# Mutating a nanobody against DsrT

The target is DsrT, a component of the bacterial dissimilatory sulfite reductase system: MAIEQHLVKNKKKLLRQWFDMLAGSYPLETVRLLKKETNQFANPVGQTFLVAIGEILDEFLAQNSAEAMEPLLDKVIRIRAIQDFSPSSSLAFIFGLKTIARVVLEEELASGVVSREELSDFDRKVDGLALCAFDVYMRCRENLFQVRMTEVKNRTHRLLKRAEIIGEPGAGSE

The starting binder is this nanobody: QVQLQESGGGLVQPGGSLRLSCAASGTLASIPWMGWYRQAPGKERELVASILLDGTTNYAESVEGRFTISRDNVKNTLYLQMNSLKPEDTAMYYCRDILRGSWGQGTQVTVSS

Modelled complex:
Amino acid sequence: MAIEQHLVKNKKKLLRQWFDMLAGSYPLETVRLLKKETNQFANPVGQTFLVAIGEILDEFLAQNSAEAMEPLLDKVIRIRAIQDFSPSSSLAFIFGLKTIARVVLEEELASGVVSREELSDFDRKVDGLALCAFDVYMRCRENLFQVRMTEVKNRTHRLLKRAEIIGEPGAGSE
Amino acid sequence: QVQLQESGGGLVQPGGSLRLSCAASGTLASIPWMGWYRQAPGKERELVASILLDGTTNYAESVEGRFTISRDNVKNTLYLQMNSLKPEDTAMYYCRDILRGSWGQGTQVTVSS
């Protein structure tokens, strides 16, 4: 598509604005860490975000299937799901591509080099990406629920064992 | 809204070991990225070690091979095992929920020569 080729030419600017939007949901001190630290030791999460959304952007602009992007989406969405972000909060940055594309292609839109129909088709593809990301979010939440249920069961078992020390002192035993 | 409380600091001789603990009031399973920082007198806080929920760890060059970060989500506790301690490791040690920006109160480690 012509619009995707214009966005590829502007990928660096698009990626930077998209990363800024993703990071912007965090406290200011954290935003500074995520944006400024390039060392994997000091900023493994920021580097994971940046690399993953760059790869998502590459696959998306190459018009590959949303399923091909699922492993990359998982790297970002899993962290937000663990933090108990709502689906809308976790996924809002994906819809932000619509706004960012309009900013990056302001001249092409004004001149008519990119048509309204091309922009509308792009928006529909972003919606498809967001639906795929929602499926990833739900999978991450289900997996997290299973882990948390196991931890609760284990903690409850240990508490019951200690409280129900059946003929044994609680000290020194599990 | 996790509250963090460090313990296990103290005075130790060079070459000795300490194990720091950080108890969380909420669930560690909701904290994808935790770390230990330290602040030596007259210096800024620096990252010593961090751990992701998937178990991935990272260490400062100055402590690699000597320090081990770990987490126990069942006991709701983050650990820092410090071996082969040096006077340069003398600092106040803090645990942190890195993405939320939350800090514990700190525990003092002193390695006297």

The site is mostly helical. The target's Leu33, Pro44, Val45, Ile79 and Ile82 offer nonpolar surface, bordered by loops bearing Tyr26, Phe41 and Asp84. Numbering is sequential along each chain, not by an antibody scheme.

All structures and outcomes here are computer predictions of binding, not measurements. Each round mutates the template, the best design so far, and is compared with it.

## Round 1

Q: Binder Thr27 (CDR1) grazes target Glu151. Binder Leu99 (CDR3) packs against target Tyr26, Leu34, Val45 and Gln83, its backbone hydrogen-bonding to Thr30. What does T27V+L99I do?

A: The predicted effect is strongly negative, with no reliable pose. Isoleucine branches nearer the backbone and may fit leucine's pocket poorly, though T27V could also be responsible.

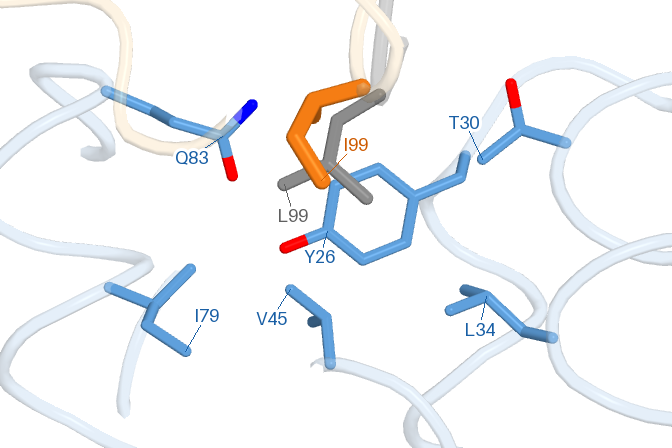
L99I beside target Tyr26, Leu34, Val45 and Gln83, with the old side chain gray, the new one orange and target residues blue. Throughout, dashed lines are the polar contacts of just the one model drawn; the description keeps to bonds found in a majority of the models.

## Round 2

Q: Binder Pro32 (CDR1) rests on target Ile79, Ile82 and Gln83, while binder Arg100 (CDR3) brushes target Pro27, Thr30 and Gln83. How does P32L+R100F fare?

A: It has a large negative predicted effect and no convincing placement. Proline's compact ring may shape CDR1 for this patch, but neither mutation is isolated.

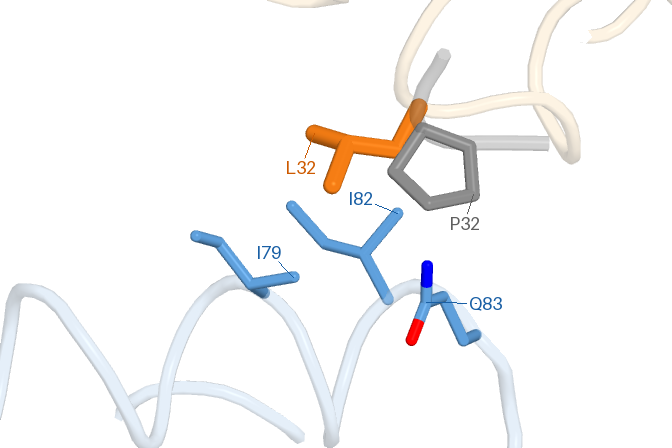
P32L beside target Ile79, Ile82 and Gln83.

## Round 3

Q: Binder Ser50 (CDR2) has no consistent target contact. What follows from S50D?

A: The prediction is sharply negative, and the pose becomes uncertain. No lost contact explains this; a charge may be costly so near the target's nonpolar Leu33 and Phe41.

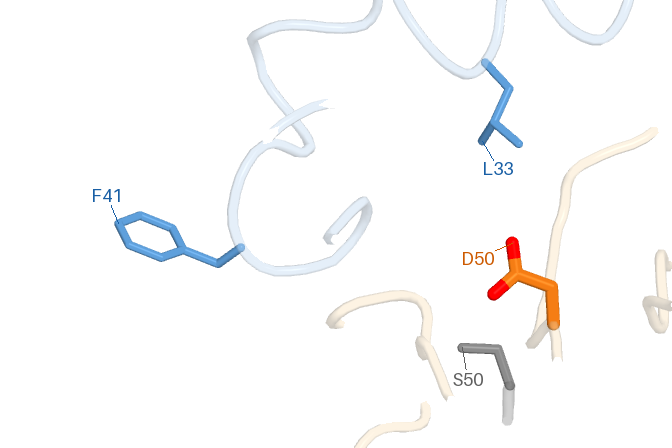
S50D with target Leu33 and Phe41.

## Round 4

Q: In CDR1, Ala29 skims target Ile82, Leu144 and Glu151, and binder Ile31 skims target Ile82. What about A29L+I31L?

A: No dependable complex emerges, a strongly negative predicted effect. Such light contacts explain little, though the loop's shape may change.

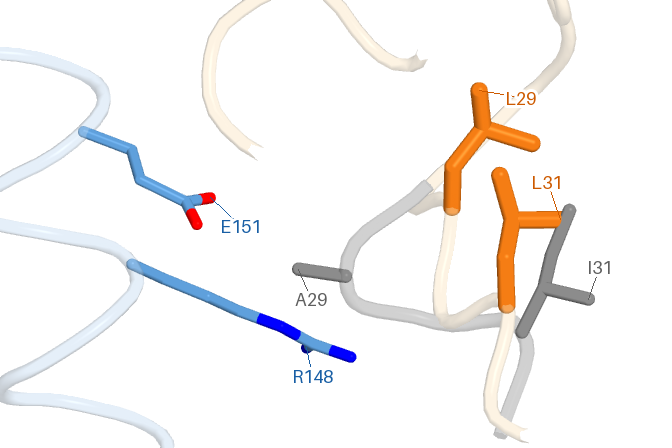
A29L+I31L with target Arg148 and Glu151.

## Round 5

Q: Binder Ser30 (CDR1) lightly touches target Ile82, Gln83, Asp84 and Arg148, and binder Ser50 has no regular partner. What does S30Y+S50A bring?

A: The predicted effect is heavily negative, leaving no trustworthy pose. Tyrosine may crowd the site, or Ser50's hydroxyl may support the nanobody itself.

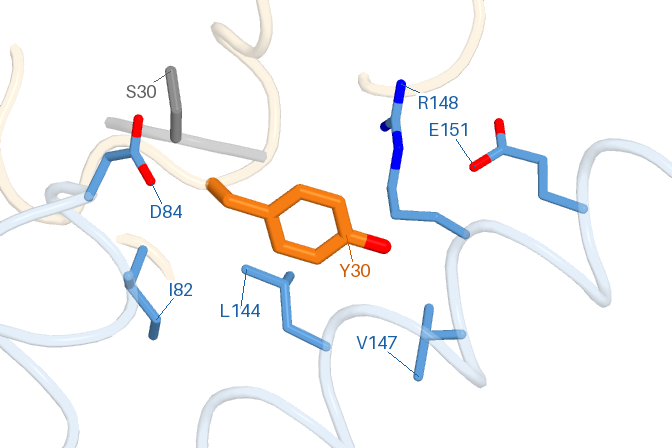
S30Y near target Ile82, Asp84 and Arg148.

## Round 6

Q: Binder Ser30 only skirts the target around Arg148, as binder Arg100 does around Gln83. What does S30E+R100Q do?

A: The predicted effect is positive, and this becomes the template. Binder Glu30 forms a salt bridge with target Arg148 and packs against Ile82 and Leu144, while binder Gln100 stays peripheral. The charge pair plausibly helps, but so might removing Arg100.

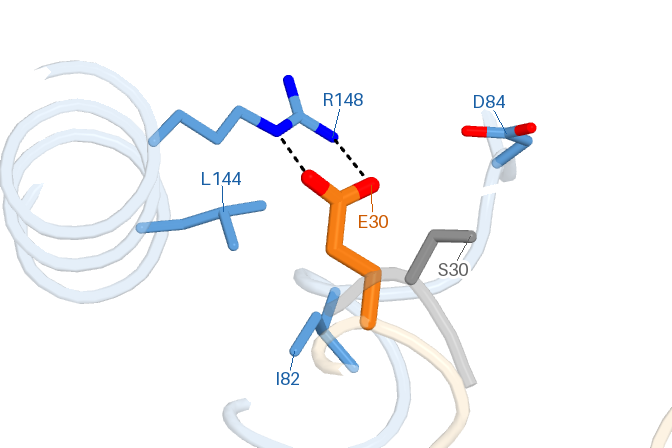
S30E near target Ile82, Leu144 and Arg148.

## Round 7

Q: Binder Gly101 (CDR3) just reaches target Thr30. How does G101R fare?

A: It is strongly negative in the prediction, with no credible pose. A long, positively charged side chain may not be accommodated at this edge.

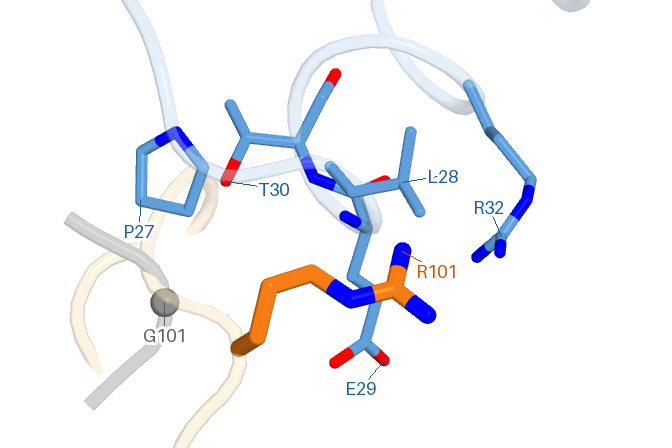
G101R near target Glu29, Thr30 and Arg32.

## Round 8

Q: Binder Glu30 pairs with target Arg148 and leans on Ile82 and Leu144; binder Gln100 grazes target Pro27, Thr30 and Gln83. What follows from E30D+Q100E?

A: A large negative effect is predicted, and the placement is no longer reliable. The shorter aspartate may miss target Arg148, or the added charge at binder position 100 may be unwelcome.

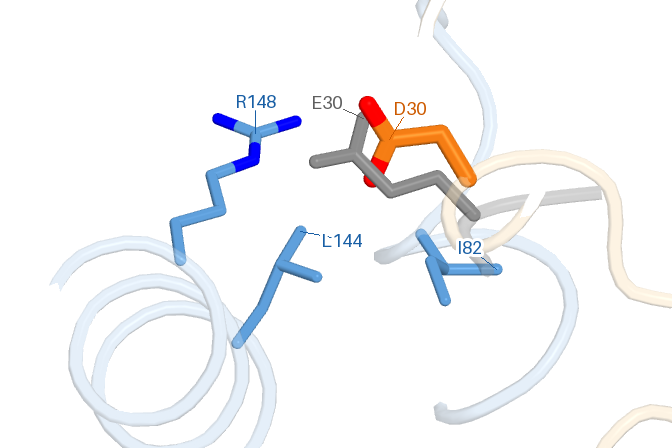
E30D with target Ile82, Leu144 and Arg148.

## Round 9

Q: Binder Ala29 makes only glancing contact with target Ile82. What does A29F do?

A: The predicted effect is neutral, so the template stays. Binder Phe29 packs against target Ile82, Gln83, Asp84, Arg141, Leu144 and Phe145, and its neighbors gain backbone hydrogen bonds. Rearranging to fit the ring may offset these gains.

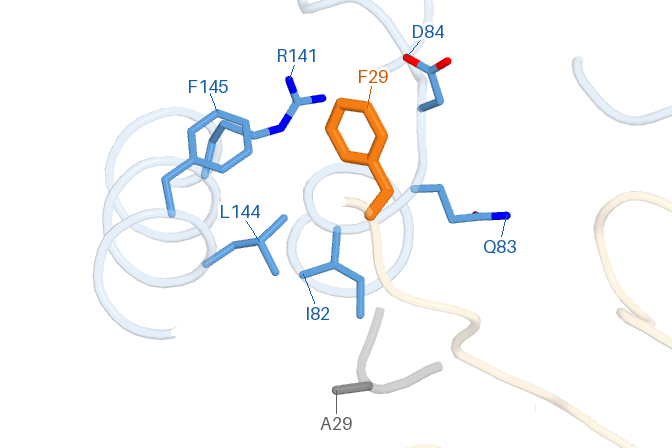
A29F among target Ile82, Arg141, Leu144 and Phe145.

## Round 10

Q: Binder Leu53 (CDR2) sits against target Ile82. What about L53Y?

A: With a positive predicted effect, it is carried forward. The broader ring covers target Arg78, Ile79 and Ile82, which probably outweighs losses elsewhere. Binder Glu30 leaves target Ile82 and Leu144 and approaches the like-charged Asp84, and binder Ile98 loses its backbone hydrogen bond to target Thr30.

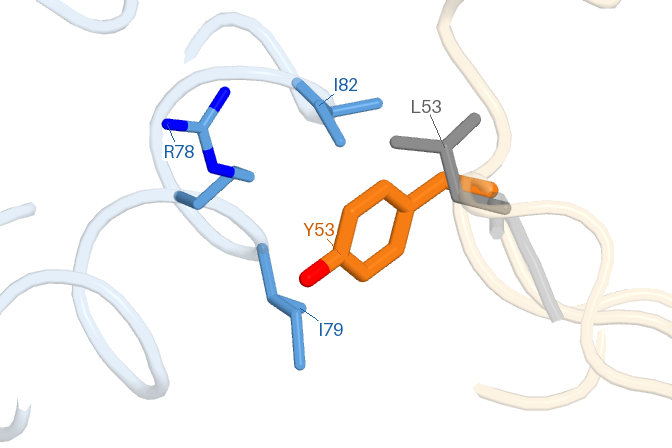
L53Y against target Arg78, Ile79 and Ile82.

## Round 11

Q: Binder Glu30 bridges to target Arg148 but lies near Asp84, and binder Gly101 brushes target Thr30. What does E30S+G101N bring?

A: The predicted effect is positive, giving a new template. Binder Ser30 hydrogen-bonds to target Asp84 and Arg148, binder Asn101 packs against target Glu29, and binder Ile98 regains its bond to target Thr30. Relieving charge repulsion may help, though the credit cannot be divided.

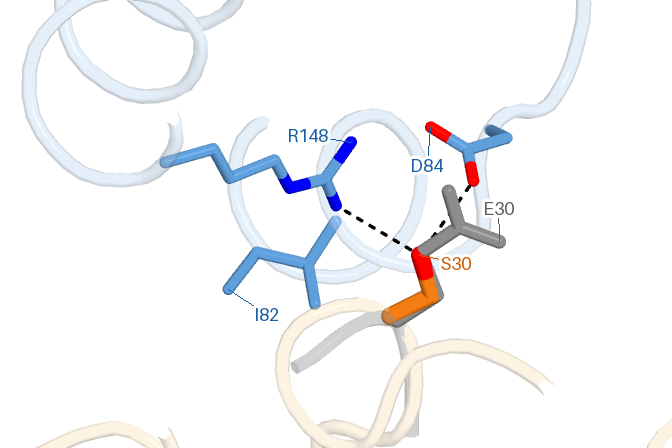
E30S with target Asp84 and Arg148.

## Round 12

Q: Binder Tyr53 covers target Arg78, Ile79 and Ile82; binder Gln100 skims target Pro27, Thr30, Gln83 and Phe85. How does Y53D+Q100R fare?

A: The prediction is negative. Binder Asp53 gains a salt bridge with target Arg78 and keeps Ile82, but loses Ile79. Binder Arg100 hydrogen-bonds to target Gln83's backbone, while binder Ser30 loses both its hydrogen bonds. The new polar contacts apparently fail to compensate.

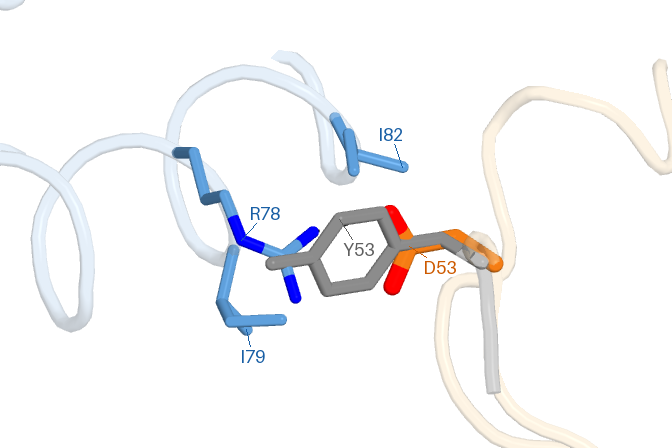
Y53D beside target Arg78, Ile79 and Ile82.

## Round 13

Q: Binder Leu52 (CDR2) lies against target Pro44. What does L52V do?

A: The predicted effect is negligible, and leucine is kept. Valine meets target Pro44 too, so a smaller nonpolar group seems sufficient.

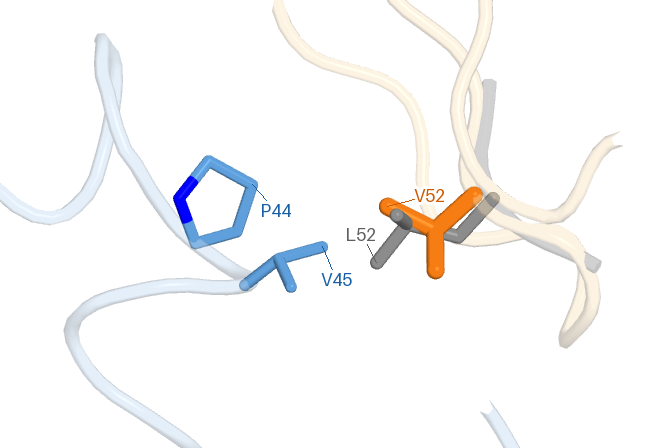
L52V with target Pro44 and Val45.

## Round 14

Q: Binder Ile31 grazes target Ile82, and binder Leu99 nestles among target Tyr26, Leu34, Val45 and Gln83. What follows from I31V+L99N?

A: The predicted effect is severely negative, with no reliable pose. A polar amide probably suits this largely nonpolar pocket badly, although I31V may contribute.

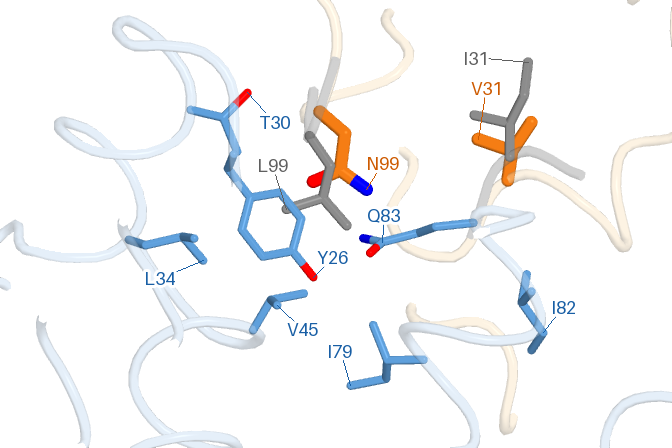
I31V+L99N near target Tyr26, Leu34, Val45 and Ile82.

## Round 15

Q: Binder Asn58 (CDR2) packs against target Phe41. What about N58P?

A: This proves positive in the prediction and enters the template. Proline keeps that contact, while binder Val74 leaves target Glu151. A rigid, nonpolar ring may suit the aromatic partner better than an amide does.

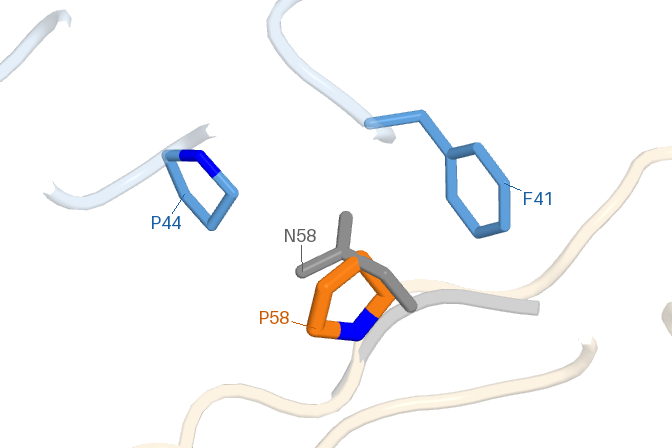
N58P with target Phe41 and Pro44.

## Round 16

Q: Binder Pro58 rests on target Phe41, and binder Gln100 lightly touches target Tyr26, Pro27, Thr30, Gln83 and Phe85. What does P58N+Q100R do?

A: A negative effect is predicted. Binder Asn58 still meets target Phe41, but binder Ala60 no longer does. Binder Arg100, Ala29 and Asn73 gain hydrogen bonds to target Gln83, Arg148 and Glu151 respectively, while binder Ser30 loses target Asp84. Undoing round 15 probably accounts for at least part of the decline.

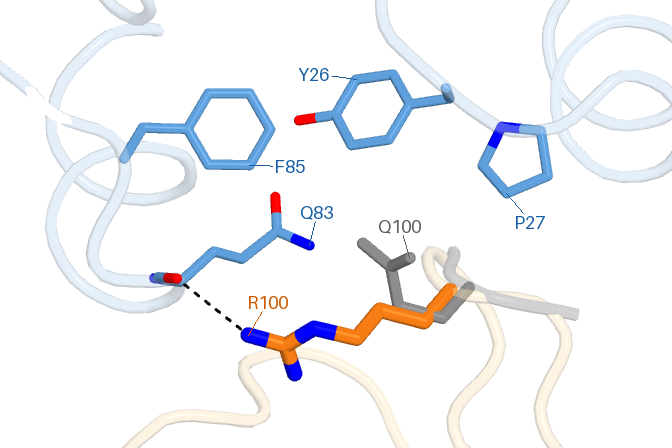
Q100R near target Tyr26, Pro27, Gln83 and Phe85.

## What DsrT wants from a binder

The best design comes from round 15 and carries L53Y+N58P+R100Q+G101N, with Ser30 restored. Its modelled interface is confident, and its predicted improvement over the start is large.

Final sequence: QVQLQESGGGLVQPGGSLRLSCAASGTLASIPWMGWYRQAPGKERELVASILYDGTTPYAESVEGRFTISRDNVKNTLYLQMNSLKPEDTAMYYCRDILQNSWGQGTQVTVSS

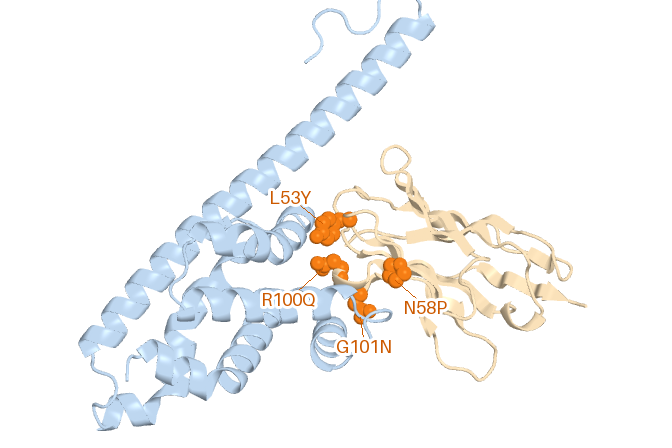
The final complex, target pale blue and binder pale orange, with side chains that differ from the start as orange spheres.

The predictions favor a mostly nonpolar interface. Binder Leu99 fills the pocket at target Tyr26, Leu34 and Val45, and the backbone of binder residues 98 and 99 hydrogen-bonds to target Thr30. Binder Trp33, never varied, covers target Leu33, Asn43, Pro44 and Val45. The target's Ile79 and Ile82 take binder Pro32 and a broad aromatic at binder position 53. Target Phe41 favors proline at binder position 58, alongside Leu47 and Ala60. Binder position 52 accepts leucine or valine.

At the rim, the predictions lean toward uncharged polar binder residues: Ser30 facing target Asp84, with Gln100 and Asn101, though each was tested within a pair.

They disfavor aspartate at binder position 50 and arginine at 101, and, less certainly because mutations were paired, replacing Ile31, Pro32 or Leu99, or restoring Arg100. Extra contacts alone, as with Phe29, need not improve predicted binding.